# A minibinder and its variants against a bacteriophage protein

The starting design is a 90-residue helical minibinder that rests its second and third helices against a bacteriophage protein from the Klebsiella/Raoultella group. The target sequence may be a single domain of that protein.

Target: MKATARKKPAFKDFYENGMFSRVIATRTSNKRWQLCGVHRNGDTVIFVEAARGGLREWSGLDYLSEFCLSIGVTVWEVHVGIKKEKAA

Starting design: SVEEYIRKAKEFVKEILKYVKNEEERKDLKNYYRRLSKAKEKEELAVLLESLIAIFEVLVADSTVSKEGKRKARKYIKYLLRVVKRLEAQ

Computed backbone of the complex, before any changes:
């Protein structure tokens, strides 16, 4: 599995052209969210890149959902994967 | 110039097509070739080149693409990244 990143305009373009089979919000180790699209072939994952570089993060799913709506994504998966944050 | 960057990007797509067997990936490449021909502005071109870079990265990961095809894809990714950076700086 190869991972890469693209800024909002290119991520949106890729989504609009049907390149992603899935759009996934993933929980980071610092308890924030990242967003990625899984390419139709299943071998490549494309994360949303921040304008200043690095992976873009959201502090809450409400903010992430506004981003998704802004690019036309109305259905996505939420992978919380790591239970360390909420074990207590 | 915008025209020169478009010409180079189209050249890269034609060369990479020689190594791509998957019909969906070939269709994607041909689509972006056509869109490159219609690009007029720096912003539009930058988005197309970013998308093309992502397509080439997919091909680098594709087991059906030969080592030579992957080598060329990696080479073209490096060039296109520099172009995108220059376009965004303008």
């Amino acid at each position: 599995m190869k991972a890469t990143a693209r800024k909002k305009p290119a991520f949106k373009d890729f989504y609009e052209n049907g390149m992603f089979s899935r759009v996934i919000a993933t929980r980071t180790s610092n308890k924030r969210w990242q967003l990625c699209g899984v390419h139709r072939n299943g071998d490549t994952v494309i994360f949303v890149e921040a304008a200043r570089g690095g992976l873009r993060e959201w502090s809450g799913l409400d903010y992430l959902s506004e981003f998704c709506l802004s690019i036309g994504v109305t259905v996505w998966e939420v992978h919380v994967g790591i239970k360390k944050e909420k074990a207590a | 110039s915008v025209e020169e960057y478009i010409r180079k990007a189209k050249e890269f797509v034609k060369e990479i097509l020689k190594y791509v067997k998957n019909e969906e990936e070939r269709k994607d490449l041909k689509n972006y070739y056509r869109r490159l021909s219609k690009a007029k502005e720096k912003e539009e071109l930058a988005v197309l080149l970013e998308s093309l870079i992502a397509i080439f990265e997919v091909l680098v990961a594709d087991s059906t693409v030969s080592k030579e095809g992957k080598r060329k894809a990696r080479k073209y990714i490096k060039y296109l990244l520099r172009v995108v950076k220059r376009l965004e700086a303008q």

On binder helix 2, Glu24 and Asp28 form salt bridges with target Arg40, Asp28 and Tyr32 lie against target Met19, and Tyr32 and Arg35 engage target Asp13. On helix 3, Glu50 and Glu57 pair with target Arg6, and Ser51 hydrogen-bonds to Asp13. Binder Val47, Ala54, Ile55, Val58 and Ala61 cover a strip of the target that includes Pro9, Phe14, Met19, His39, Thr44 and Lys2.

Each variant is ranked against the working design, the best one so far. All structures and outcomes are computed predictions, and none has been checked by experiment.

## Trial 1: Val2Met + Glu50Asp

What does Val2Met + Glu50Asp do to the starting design?

Result: The variant ranks far higher and becomes the working design. Binder Asp50 keeps the salt bridge to target Arg6, but trades glutamate's packing and backbone hydrogen bond there for contact with target Ala10. Binder position 2 has no lasting contact either way. The shorter acid is the likelier cause, though the edits are not tested separately.

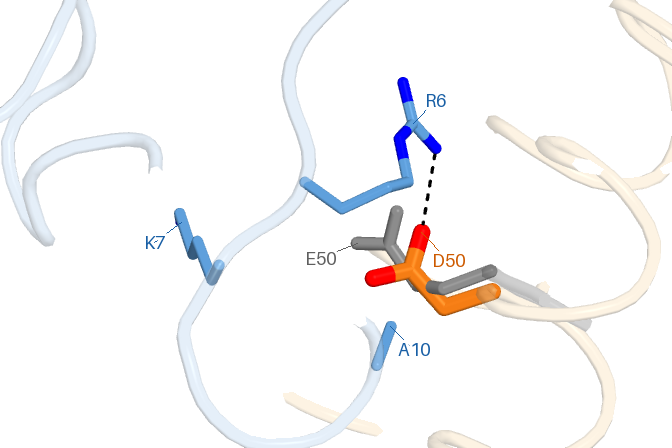
Glu50Asp beside target Arg6, Lys7 and Ala10, with the old side chain gray, the new one orange and target residues blue. Each close-up shows one of several predicted models, with close polar atoms joined by dashes; the text goes by what most predictions agree on, which may be fewer bonds.

## Trial 2: Val58Tyr

How does Val58Tyr, an aromatic ring on helix 3, fare?

Result: Computed binding goes down sharply, so valine stays. It nestles against target His39 and Thr44, whereas tyrosine keeps only His39. The ring is probably too large for this spot.

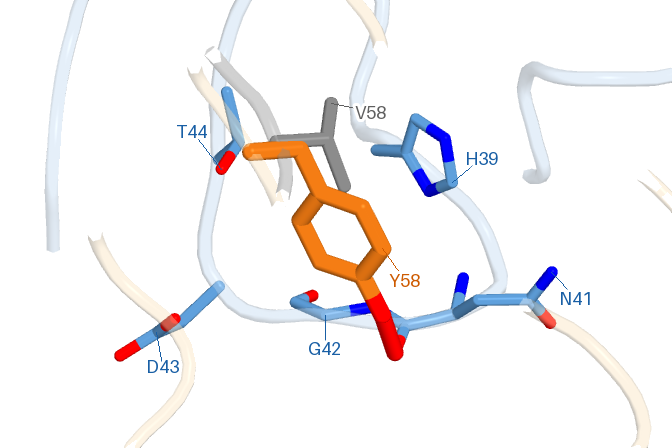
Val58Tyr near target His39, Asn41, Asp43 and Thr44.

## Trial 3: Asn31Ile

What follows when Asn31Ile makes a helix 2 position hydrophobic?

Result: The predicted effect is negative, and the edit is dropped. Both side chains only graze target Asn17, so the contacts offer no clear explanation. A polar amide may simply suit that polar neighbor better.

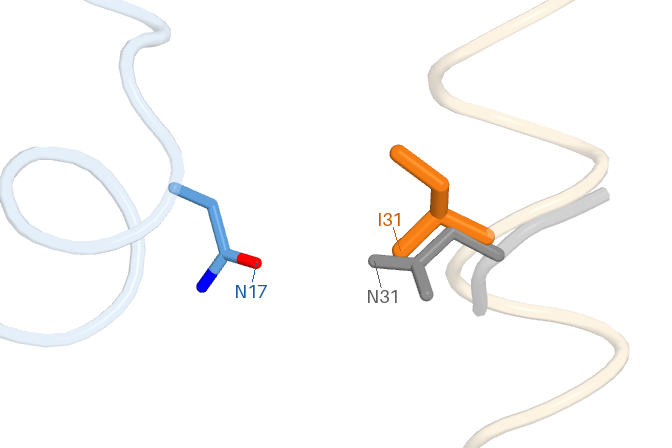
Asn31Ile next to target Asn17.

## Trial 4: Tyr32Asn

What comes of Tyr32Asn, which swaps a ring for a small amide?

Result: The variant is predicted to bind far worse and is set aside. Binder Tyr32 hydrogen-bonds to target Asp13 and leans on target Met19, while asparagine holds neither. Binder Asp28 also loses its salt bridge to target Arg40. New contacts from binder Glu25, Asp28 and Arg35 to target Asn41, His39 and Asn17, respectively, apparently fail to compensate.

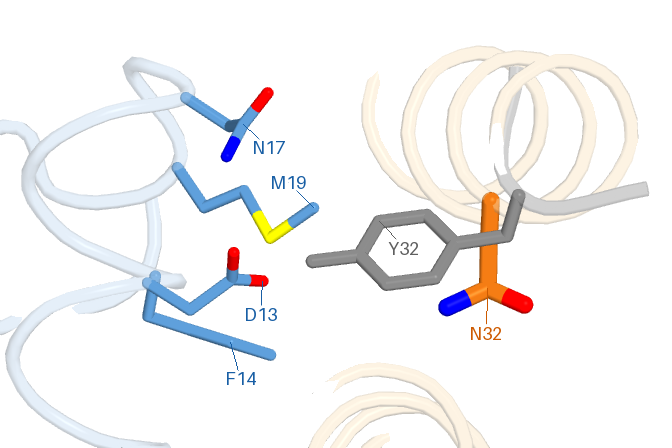
Tyr32Asn among target Asp13, Phe14, Asn17 and Met19.

## Trial 5: Asp50Phe

How does the design respond to Asp50Phe?

Result: It is much less likely to bind, by the model, and aspartate remains. Binder Asp50 pairs with target Arg6 and touches target Ala10. The variant cannot be placed reliably, so its contacts are unknown, but lost charge and added bulk are both plausible causes.

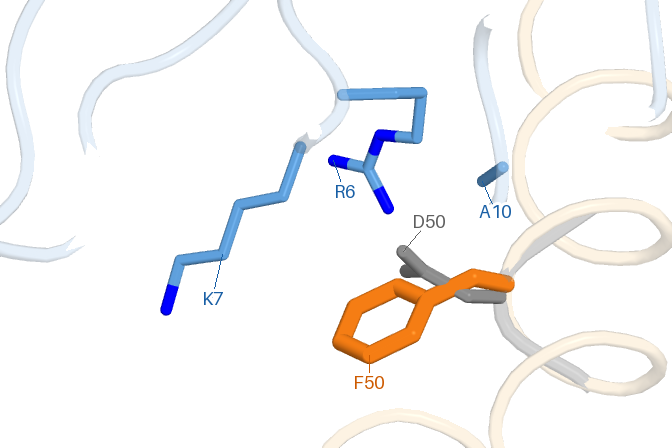
Asp50Phe laid onto the earlier design's pose, near target Arg6, Lys7 and Ala10.

## Trial 6: Tyr32Phe

What happens when Tyr32Phe removes only a hydroxyl?

Result: The variant ranks lower, so tyrosine is kept. Phenylalanine merely brushes target Asp13, without the hydrogen bond or the contact with target Met19. Binder Ser51 and Glu57 lose their packing on target Phe14 and Thr4, and binder Asp62 nears the like-charged target Asp43. The hydroxyl may help seat the ring.

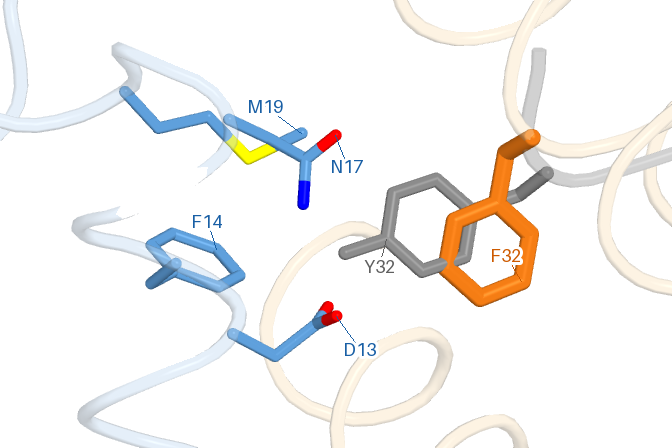
Tyr32Phe with target Asp13, Phe14, Asn17 and Met19.

## Trial 7: Ile53Tyr

Where does Ile53Tyr rank?

Result: It ranks far lower and is not carried forward. Both side chains lie against target Arg6, while binder Glu57 loses its packing on target Thr4. These contacts explain little, though a bulky ring might crowd the arginine.

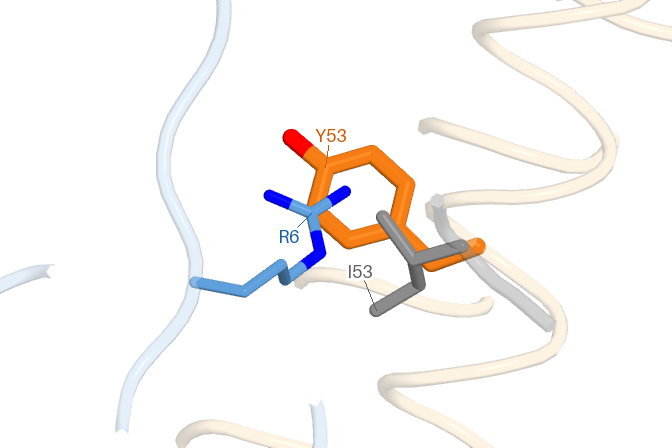
Ile53Tyr beside target Arg6.

## Trial 8: Ala61Ile

What does the larger side chain of Ala61Ile bring?

Result: The predicted effect is strongly negative, and alanine stays. Isoleucine keeps the contact with target Lys2 and also reaches target Asp43, while binder Glu57 stops packing against target Thr4. Hydrophobic bulk beside these charged residues may shield them from water or nudge the helix out of place.

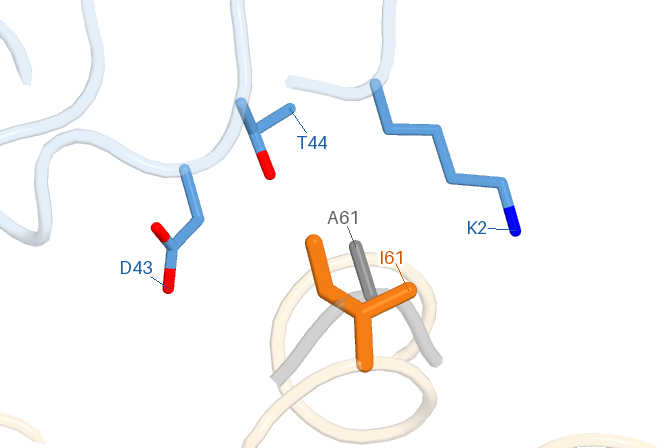
Ala61Ile near target Lys2, Asp43 and Thr44.

## Trial 9: Glu57Asp

Does shortening an acid with Glu57Asp change anything?

Result: Computed binding is about level, and the working design keeps Glu57. Aspartate makes the same hydrogen bond and packing with target Thr4 and the same salt bridge with target Arg6. Either length seems to serve.

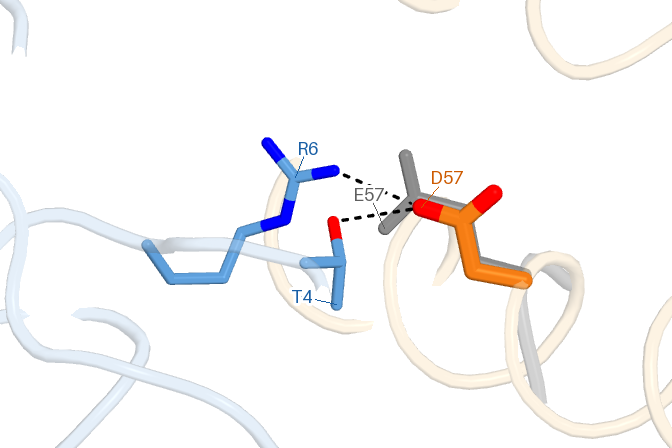
Glu57Asp with target Thr4 and Arg6.

## Trial 10: Ser51Trp

What is the effect of Ser51Trp, in the middle of the interface?

Result: The variant is predicted to bind much worse, so serine is retained. Binder Ser51 hydrogen-bonds to target Asp13 and sits against target Phe14. With tryptophan, no dependable arrangement of the complex emerges, which suggests too little room for so large a ring.

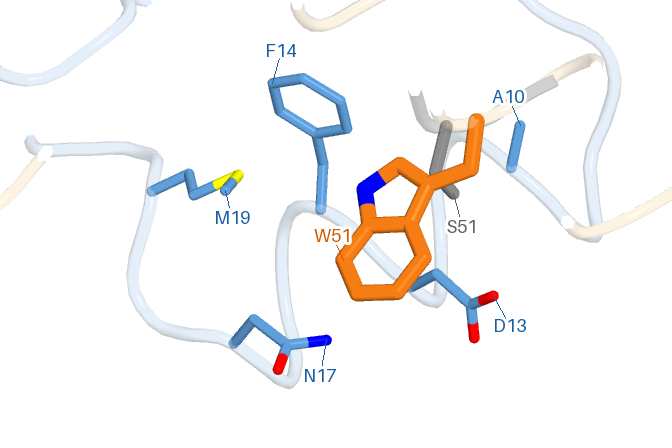
Ser51Trp amid target Ala10, Asp13, Phe14, Asn17 and Met19.

## Trial 11: Arg35Lys + Glu88Asp

How does the charge-preserving pair Arg35Lys + Glu88Asp do?

Result: Computed binding falls steeply, and neither edit is kept. Binder Lys35 still pairs with target Asp13, while Asp88 on binder helix 4 loses glutamate's faint touch on target Lys7. Binder Ser51 leaves target Phe14, and binder Asp62 approaches target Asp43. Arginine's broad, hydrogen-bonding tip may matter, but neither edit can be singled out.

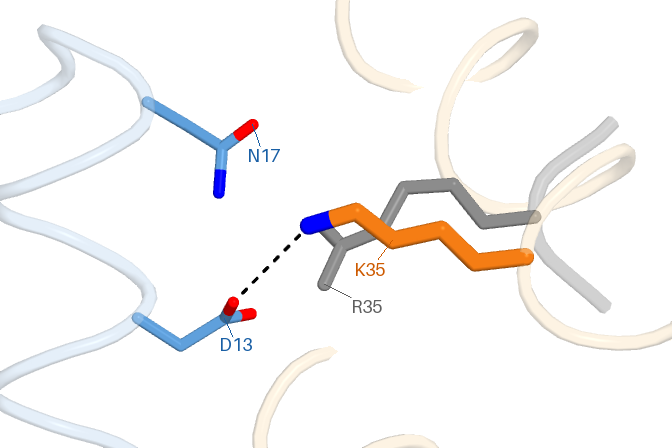
Arg35Lys beside target Asp13 and Asn17.

## Trial 12: Ile55Phe

What happens when Ile55Phe puts a ring on helix 3?

Result: The variant is much more likely to bind, by the model, and becomes the working design. Like isoleucine, phenylalanine contacts target Phe14 and Met19, and it probably fills this hydrophobic patch more fully. Binder Val58 now reaches Phe14 too, and binder Ser51 shifts its packing from Phe14 to target Asp13. The gain comes even though binder Tyr32 loses its hydrogen bond to Asp13 and binder Asp62 nears target Asp43.

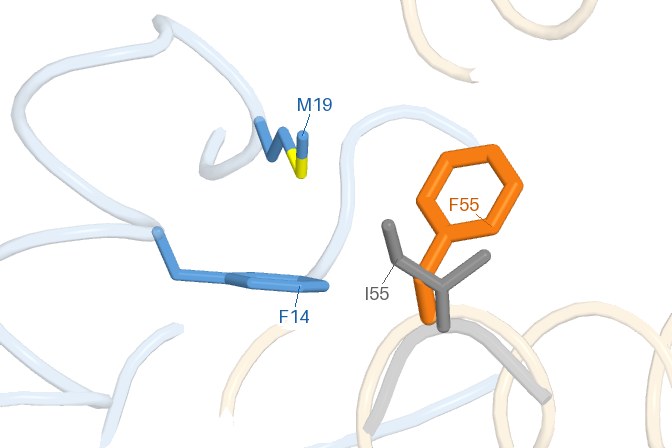
Ile55Phe against target Phe14 and Met19.

## Trial 13: Ala46Ile

What does Ala46Ile do?

Result: The ranking is essentially unchanged, and alanine stays. Neither side chain has a persistent contact with the target. Binder Glu57 loses its packing on target Thr4 here too, so that loss alone is unlikely to explain the large drops in other trials.

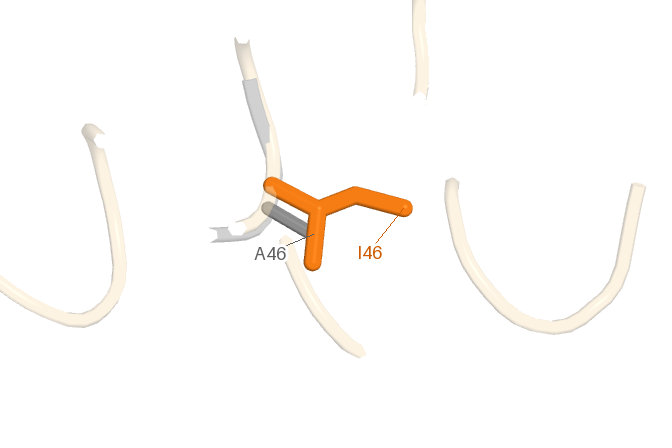
Ala46Ile, with no target residue close enough to draw.

## Trial 14: Arg35Thr

How does Arg35Thr, a change to a short neutral side chain, compare?

Result: It is predicted to bind far worse, and arginine remains. The salt bridge to target Asp13 disappears, and threonine makes no stable contact in its place. Binder Glu57 again loses its packing on target Thr4. Position 35 appears to need arginine's reach and charge.

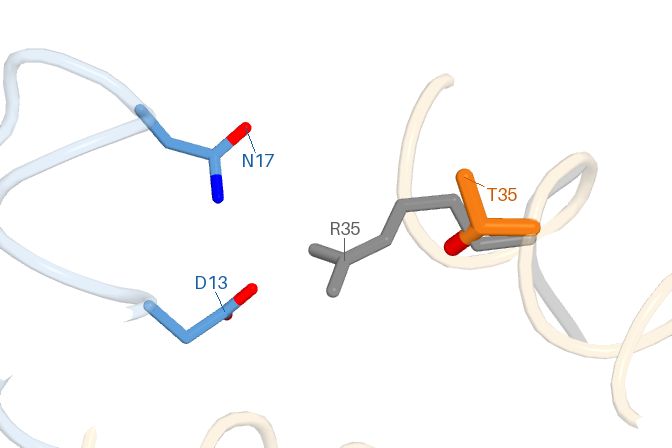
Arg35Thr near target Asp13 and Asn17.

## Trial 15: Arg35Tyr + Asp50Gln

What follows from Arg35Tyr + Asp50Gln, one edit on each contacting helix?

Result: The predicted effect is large and negative, so both edits are dropped. They remove the charges that pair with target Asp13 and Arg6, a plausible cause. The variant's placement is too uncertain to describe new contacts, and each edit's share is unknown.

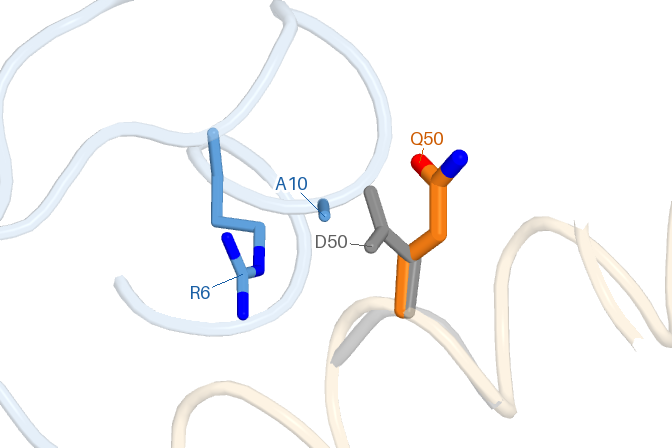
Asp50Gln laid onto the earlier design's pose, beside target Arg6 and Ala10.

## Trial 16: Val58Leu

Does the extra carbon of Val58Leu matter?

Result: The variant ranks much lower, leaving valine in place. Leucine touches the same target residues, Phe14, His39 and Thr44, but binder Ile53 and Glu57 lose their packing on target Arg6 and Thr4. Binder Asp62 also moves away from target Asp43. Together with Val58Tyr, this suggests that larger side chains disturb the seating of helix 3.

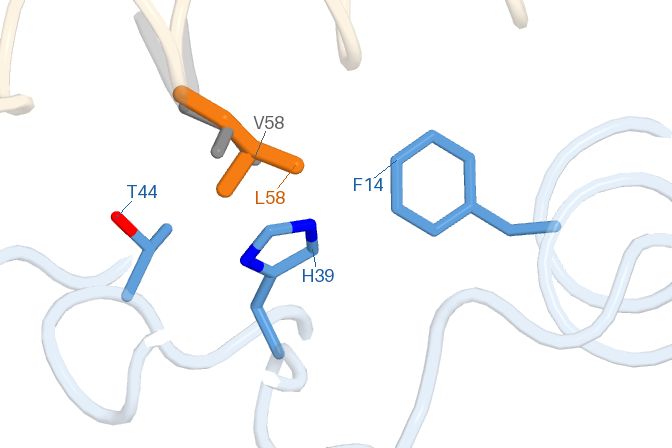
Val58Leu among target Phe14, His39 and Thr44.

## Trial 17: Asp28Leu

What comes of replacing an acid with a hydrophobic side chain in Asp28Leu?

Result: Computed binding goes far down, and aspartate is kept. Binder Asp28 touches target Met19 and pairs with target Arg40, whereas leucine meets target Asp13, Phe14 and Asn17. Binder Tyr32 trades Met19 for a hydrogen bond to Asp13, and binder Asp50 loses its bonds to target Arg6. The binder seems to shift once this acid is gone.

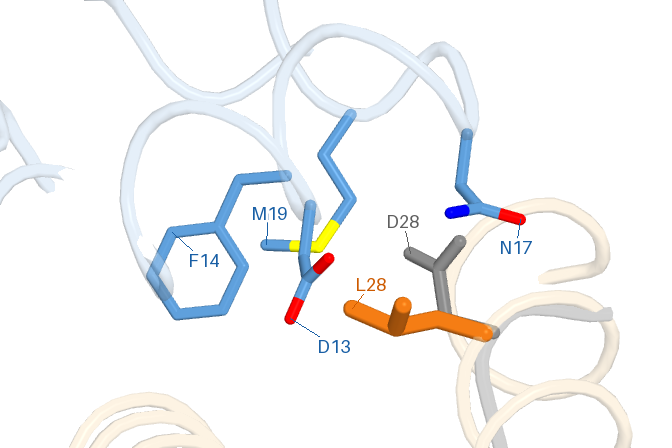
Asp28Leu with the old binder laid onto the new pose, near target Asp13, Phe14, Asn17 and Met19.

## Trial 18: Glu24Arg + Asp28Pro

How does Glu24Arg + Asp28Pro on helix 2 fare?

Result: By the model, the variant is far less likely to bind, and it is set aside. Both salt bridges to target Arg40 vanish. Binder Arg24 makes a backbone hydrogen bond to it but brings a like charge close. Binder Pro28 still touches target Met19, while binder Tyr32 loses that contact and binder Asn31 loses a hydrogen bond to target Asn17. Repulsion and proline's strain on a helix could both contribute.

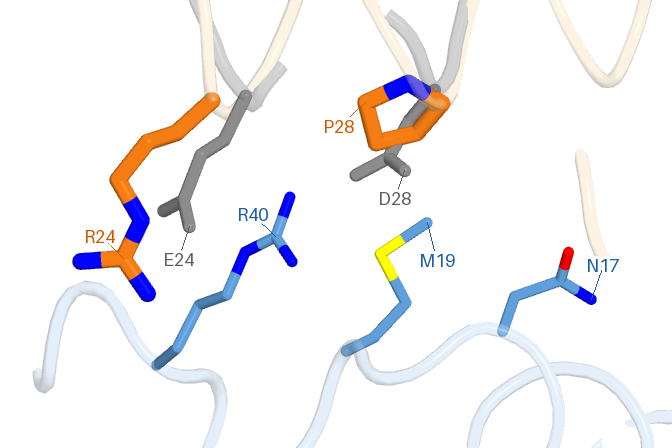
Glu24Arg + Asp28Pro with target Asn17, Met19 and Arg40.

## Trial 19: Ile53Ser

What does a small polar side chain do in Ile53Ser?

Result: The variant is predicted to bind better and becomes the working design. Isoleucine only rests against target Arg6, whereas serine hydrogen-bonds to it, including through the backbone. Binder Glu57 gives up its salt bridge to Arg6 and its hydrogen bond to target Thr4, and pairs with target Lys2. Given the drop with tyrosine, a small polar residue appears to suit this position.

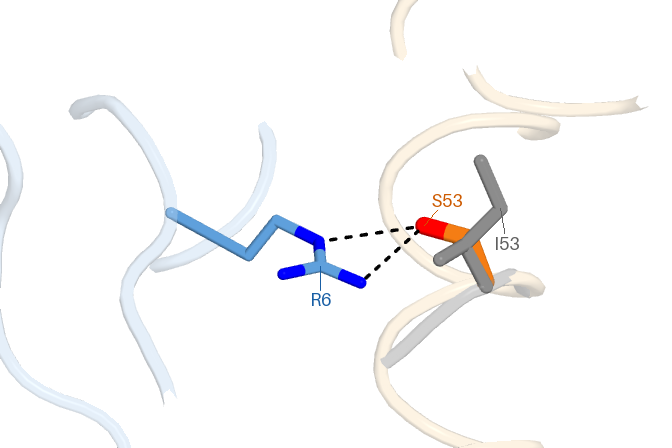
Ile53Ser beside target Arg6.

## The final design

The best design of the series carries Val2Met + Glu50Asp + Ile53Ser + Ile55Phe. It ranks far higher than the start, and its interface is predicted with confidence.

Final design: SMEEYIRKAKEFVKEILKYVKNEEERKDLKNYYRRLSKAKEKEELAVLLDSLSAFFEVLVADSTVSKEGKRKARKYIKYLLRVVKRLEAQ

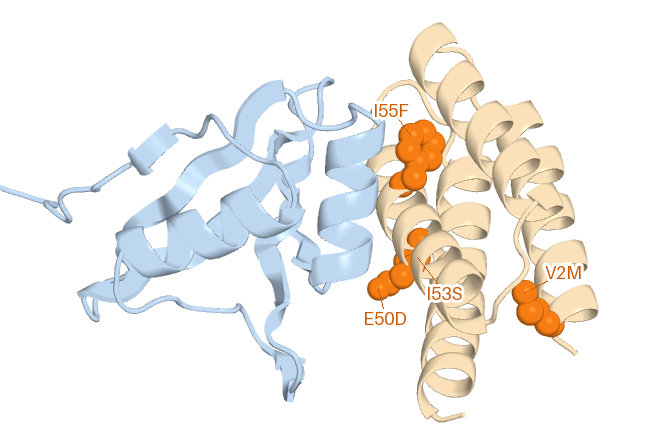
The whole final complex, with the target pale blue, the binder pale orange and side chains that differ from the start as orange spheres.

## What this target wants from a binder

The predictions favor a hydrophobic center flanked by matched charges. At the center, binder Phe55 covers target Phe14 and Met19, supported by binder Ala54 and Tyr32. Around it, binder Glu24 and Asp28 face target Arg40, binder Arg35 pairs with target Asp13, and binder Asp50 pairs with target Arg6.

Elsewhere on binder helix 3, the predictions favor compact side chains: serines at 51 and 53 to hydrogen-bond with target Asp13 and Arg6, valine at 58 and alanine at 61. On helix 2, they prefer asparagine to isoleucine at 31, beside target Asn17. Where tested, binder position 57 accepts either acid, and position 46 accepts alanine or isoleucine.

The changes to avoid, by these predictions, are added bulk at binder positions 51, 53, 58 and 61, replacement of Tyr32, and loss or reversal of the charges facing target Arg6, Asp13 and Arg40.